Substitutions in a nanobody against a Streptomyces peptidase inhibitor

The target is a peptidase inhibitor family I36 protein from Streptomyces: MTSIKIRTFAVALATIGATTLTASSAQAAQQGYDCDTGYVCFYSGPNGTGTRCAWLVDDPDWQGGNIQCNAFSVPRSIYNMGVAGYPDHIAYYQETDYVNRKGCTAPGQYGNLAGTYSIRSHKWHRSC

The starting nanobody, numbered sequentially along its chain: EVQLVESGGGLVQAGGSLRLSCVASGITLKDRIVAWYRQPPGNERDWVATIFRDILEYADSVKGRFTVSRDNAKNTLYLQMNSLEPEDTATYYCWDRQTDIWGQGTLVTVSS

However plausible they look, the structures and binding effects here are computed, not measured.

Trial 1 is F52→L in the binder's CDR2, and predicted affinity declines from the starting design. F52 rests against the target's L56, whereas the leucine variant has no reliable modelled pose. Leucine is still hydrophobic, so the ring's size or flat shape probably matters.

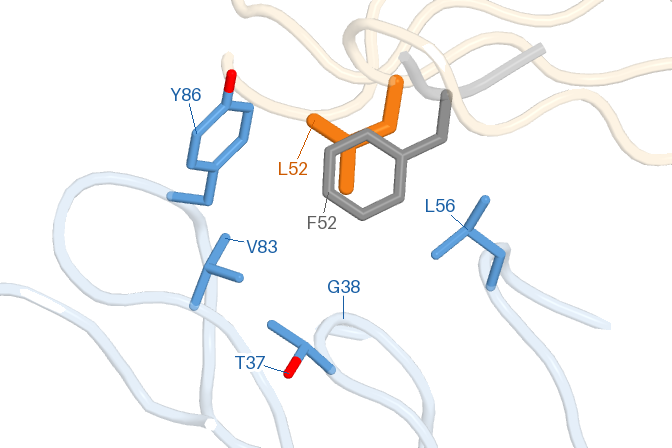
F52→L near target T37, G38 and L56, with the old side chain gray, the new one orange and target residues blue. Each close-up shows one of several predicted models, with close polar atoms joined by dashes; the text counts only contacts that most of the models share.

Trial 2 is E57→K, also in CDR2. From what the model says, it likely diminishes binding sharply. E57 lies against the target's Y39 and hydrogen-bonds to it, but with lysine the complex cannot be placed with confidence. A carboxylate readily accepts a hydrogen bond from a tyrosine hydroxyl, which a charged lysine cannot do.

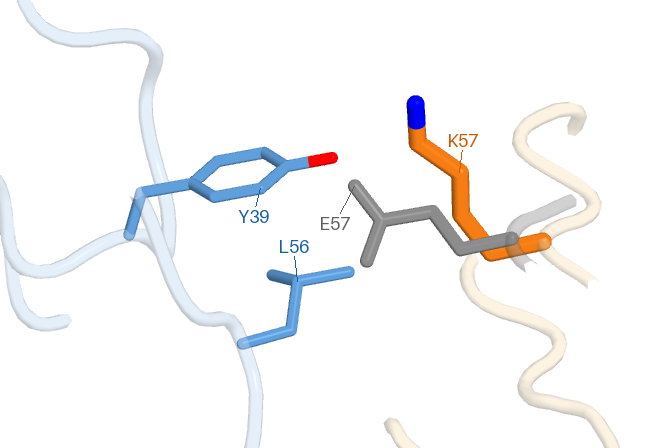
E57→K beside target Y39 and L56.

Trial 3, E57→V, underperforms the running best, still the starting design, in predicted binding. Again no dependable pose emerges. Valine avoids the charge reversal but is short and cannot hydrogen-bond through its side chain, which suggests that losing the interaction with target Y39 is costly in itself.

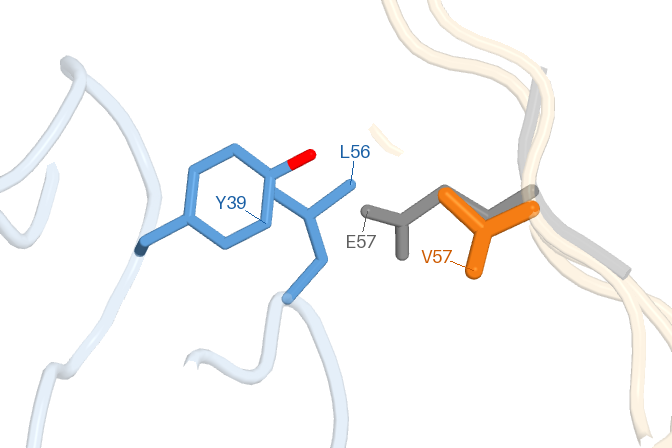
E57→V with target Y39 and L56.

Trial 4 is R32→L in CDR1, and it seems favorable to modelled binding. R32 only grazes the target's Y86, and leucine makes no consistent contact. Elsewhere, binder I33 stops packing against target Y86, and binder W47 against target V57. These changes do not explain the gain, but L32 is carried into the running best.

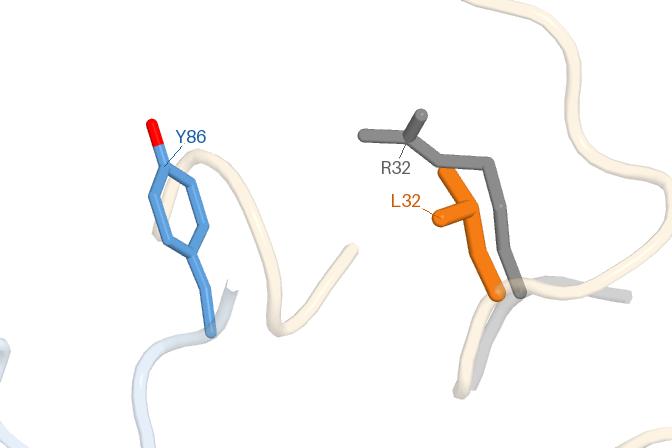
R32→L near target Y86.

Trial 5 is R97→Y in CDR3, and predicted affinity falls steeply. The arginine hydrogen-bonds to the backbone of target G38, L56 and P87 while lying against target W124. The tyrosine variant yields no trustworthy pose. A rigid ring is probably a poor stand-in for a flexible chain that delivers hydrogen-bond donors to backbone carbonyls.

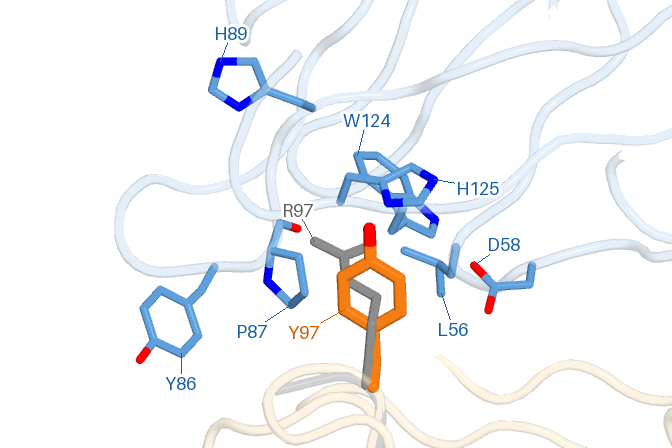
R97→Y laid onto the earlier design's pose, among target L56, Y86, P87 and W124.

Trial 6 combines V34→L in CDR1 with E57→K, and the model says the pair likely weakens binding a great deal. Neither residue at binder position 34 keeps contact with the target. K57 only brushes target Y39, giving up the glutamate's hydrogen bond and packing. E57→K alone fared similarly in trial 2, so it could account for the drop, and the effect of V34→L remains unknown.

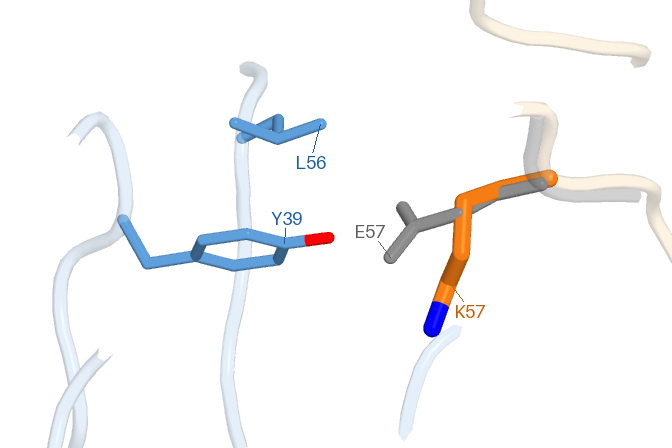
The E57→K substitution of this pair, by target Y39 and L56.

Trial 7 revisits E57→V, now with L32 present, and it falls far behind the running best in predicted binding. This time there is a pose to read: valine hardly reaches target Y39 or L56, and the hydrogen bond is gone. That supports the inference that this position needs both reach and an acceptor.

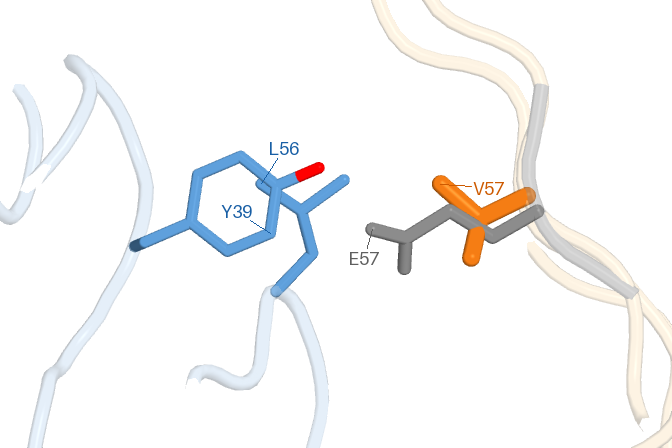
E57→V in the L32 background, near target Y39 and L56.

Trial 8 places R97→K and Q98→M together in CDR3, and the pair appears to help predicted binding. K97 keeps the hydrogen bond to the backbone of target L56 and the contact with W124. It gives up the bonds to target G38 and P87 but adds packing against Y86. M98, like the glutamine, lies against target Y86 and hydrogen-bonds through its backbone to target R126. Binder I33 also gains packing and a backbone hydrogen bond with Y86.

A closer fit around that tyrosine may be the reason, since methionine and the hydrocarbon stem of lysine both suit an aromatic surface. Neither substitution is tested alone, so the credit is shared, and both join the running best.

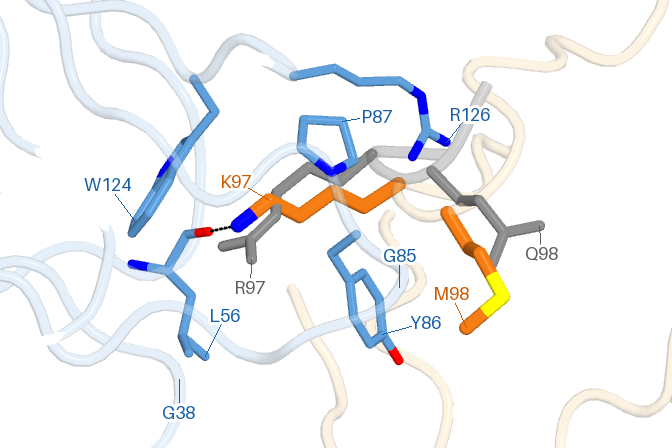
R97→K and Q98→M among target L56, Y86, W124 and R126.

Trial 9 is F52→W, and computed affinity drops below the running best. Tryptophan keeps the contact with target L56 and reaches T37 and G38 as well, while binder M98 picks up target G85. However, binder T50 loses target L56 and binder I55 loses target Y39. The larger ring may be displacing its CDR2 neighbors. Taken with trial 1, this suggests phenylalanine is about the size that fits.

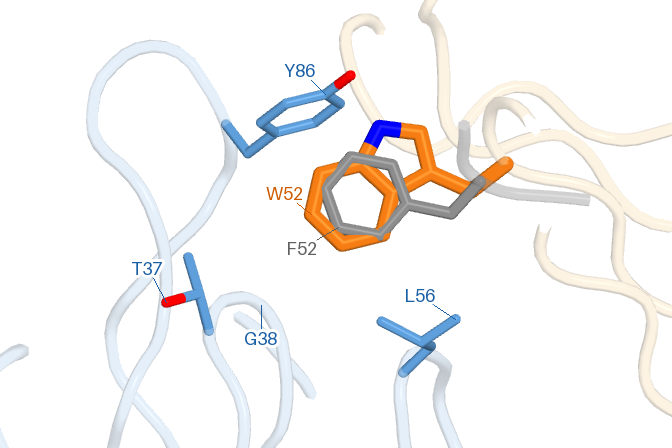
F52→W beside target T37, G38 and L56.

Trial 10 is T50→N in CDR2, which according to the model likely reduces binding. Threonine packs against the target's L56, whereas asparagine only skims L56 and V57. Threonine's methyl group probably suits this hydrophobic patch better than a polar amide does.

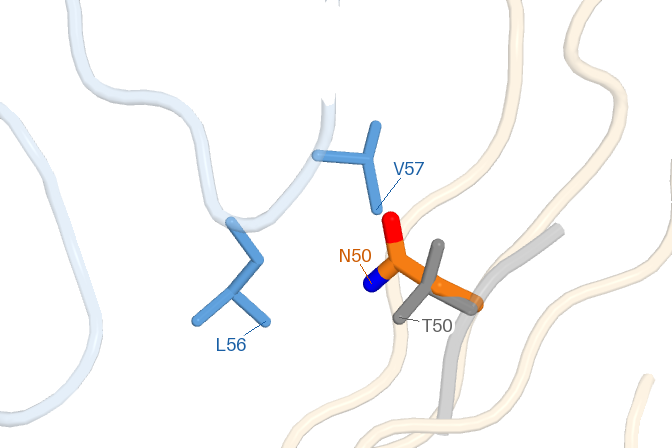
T50→N next to target L56 and V57.

Trial 11 pairs I55→L in CDR2 with K97→F, and it trails the running best by a wide margin in predicted binding. L55 contacts target Y39 just as isoleucine does. F97 lies against target Y86, P87 and W124 but cannot make lysine's hydrogen bond to the L56 backbone.

The framework contacts shift too. Binder D46 and S61 lose hydrogen bonds to target N66, and binder W47 trades packing on target Q68 for N66 and I67. Binder E57 gains contact with target L56. Trial 5 makes the ring at 97 the likelier cause, although this pair does not isolate it.

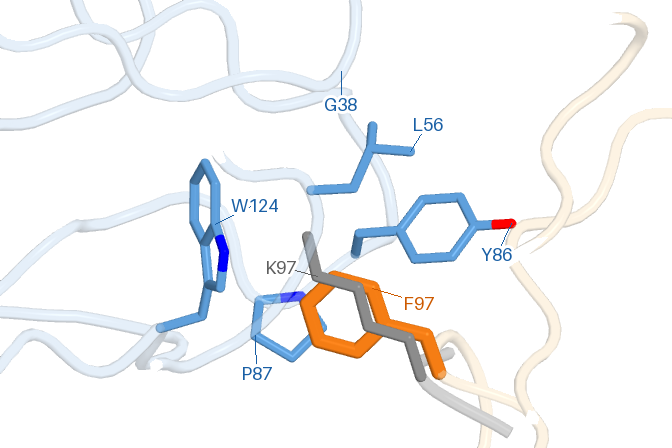
The K97→F substitution of this pair, among target L56, Y86, P87 and W124.

Trial 12 combines L32→F with T50→N, and together they seem strongly unfavorable to modelled binding. F32, like leucine, only grazes target Y86. N50 again loosens the contact with target L56, while binder M98 gains target G85. The decline is larger than for T50→N alone, so phenylalanine may add a cost, though its contacts do not show why.

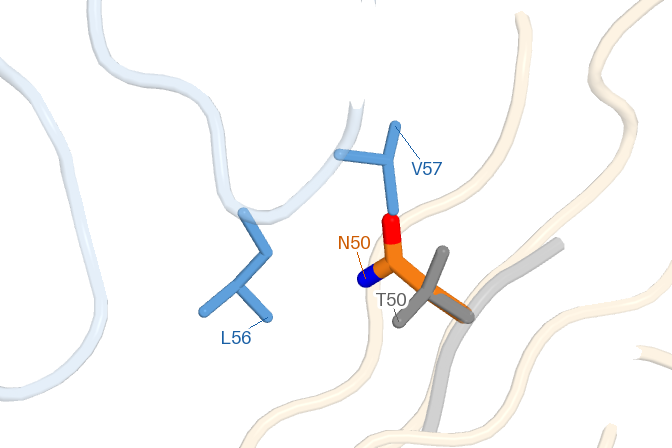
The T50→N substitution of this pair, by target L56 and V57.

Trial 13 is L32→R, restoring the starting residue, and predicted affinity improves on the running best. Both side chains make only glancing contact with target Y86, so the contacts offer no explanation. The opposite swap was favored in trial 4, before K97 and M98 arrived, so the preference may depend on the rest of the binder. R32 is carried forward.

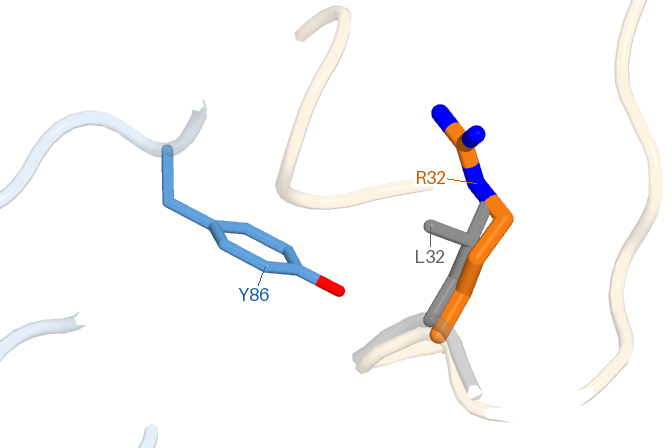
L32→R near target Y86.

Trial 14 is T50→K, and the model indicates that it likely impairs binding severely. In place of threonine's snug contact with target L56, there is no credible pose. A long, charged side chain is presumably hard to accommodate against this hydrophobic patch, which also agrees with the asparagine result.

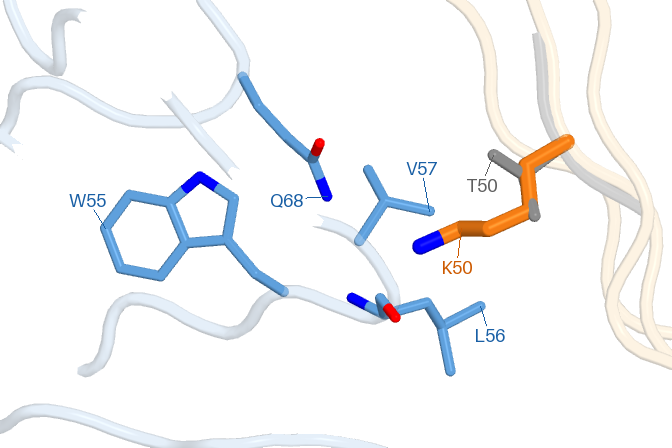
T50→K laid onto the earlier design's pose, near target W55, L56, V57 and Q68.

Trial 15, A59→S in CDR2, roughly matches the running best in predicted binding. Serine sits against the target's N66 as alanine does, while binder D46 loses a hydrogen bond and packing with that asparagine. Either small residue appears acceptable, but the hydroxyl brings no clear benefit and A59 stays.

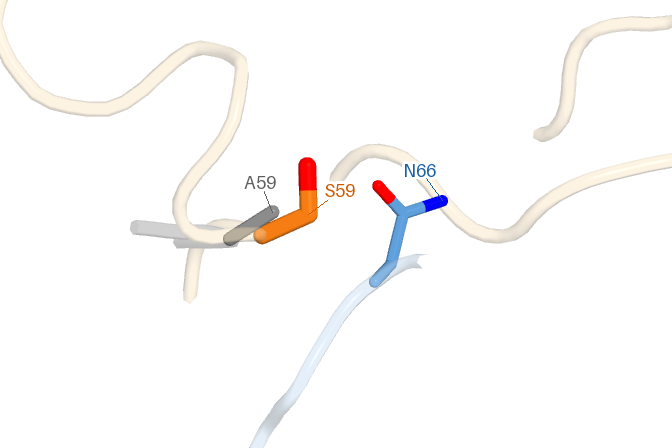
A59→S against target N66.

Trial 16 is K97→W, which looks highly unfavorable to predicted binding. Lysine reaches the backbone of target L56 while packing against Y86 and W124, but the tryptophan variant has no convincing pose. As with tyrosine and phenylalanine, a bulky ring probably cannot fill that role, even with aromatic neighbors.

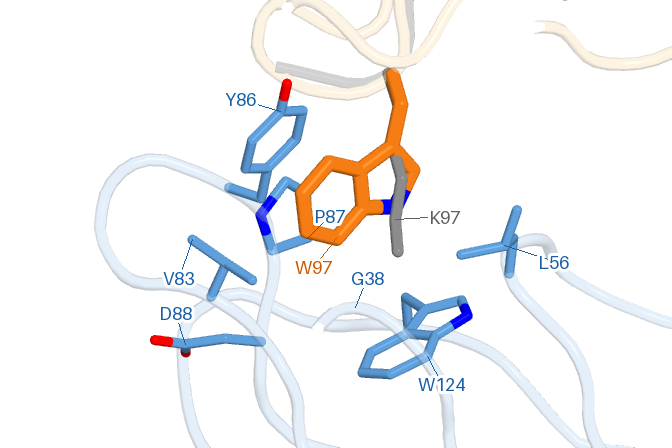
K97→W laid onto the earlier design's pose, among target L56, Y86, P87 and W124.

Trial 17 is K97→V, and predicted affinity declines sharply. Valine keeps contact with target Y86 but loses W124 and the hydrogen bond to the L56 backbone. Excess bulk therefore seems not to be the only problem at this position: length and a donor at the tip likely matter too.

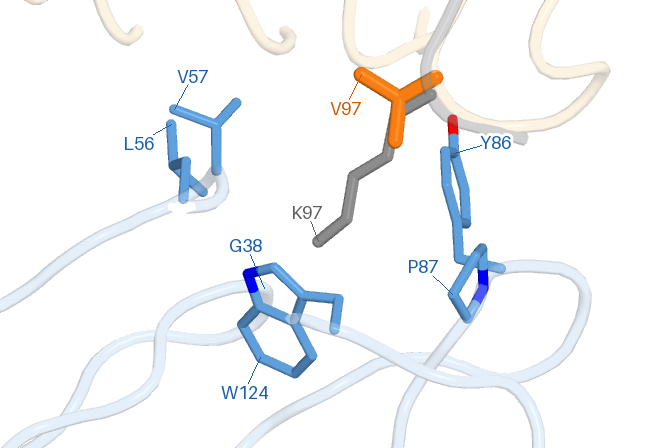
K97→V near target L56, Y86 and W124.

The overall best is the design from trial 13: EVQLVESGGGLVQAGGSLRLSCVASGITLKDRIVAWYRQPPGNERDWVATIFRDILEYADSVKGRFTVSRDNAKNTLYLQMNSLEPEDTATYYCWDKMTDIWGQGTLVTVSS

It differs from the start only by R97→K and Q98→M. Its predicted binding is far better, and its interface is modelled with confidence.

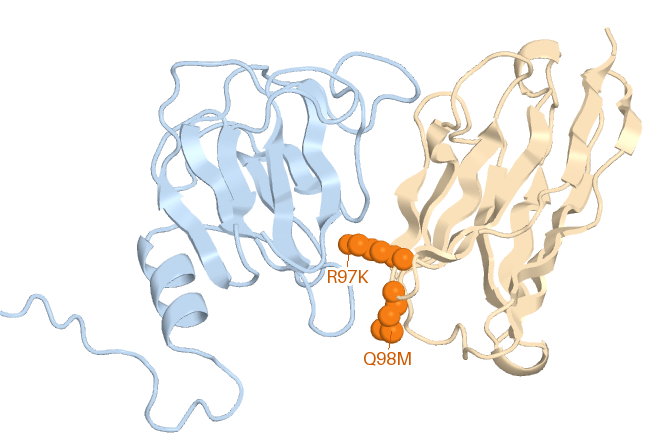
The whole final complex, with the target pale blue, the binder pale orange and the changed side chains, K97 and M98, as orange spheres.

For this target, the predictions favor a long, flexible, positively charged donor at binder position 97, reaching the backbone of target L56 and lying against W124. The preferred combination is K97 with M98, which joins binder I33 around target Y86. In CDR2 they favor compact threonine at 50 and phenylalanine at 52 against target L56, glutamate at 57 to hydrogen-bond with target Y39, and a small residue at 59 beside target N66. Binder D46, W47 and S61 also hydrogen-bond to N66, and binder W47 and W95 cover target V57, though none of these is varied.

The predictions disfavor aromatic rings or valine at 97, lysine or valine at 57, asparagine or lysine at 50, and either leucine or tryptophan at 52. Position 32 hardly meets the target and gives no general rule, although arginine is favored there alongside K97 and M98.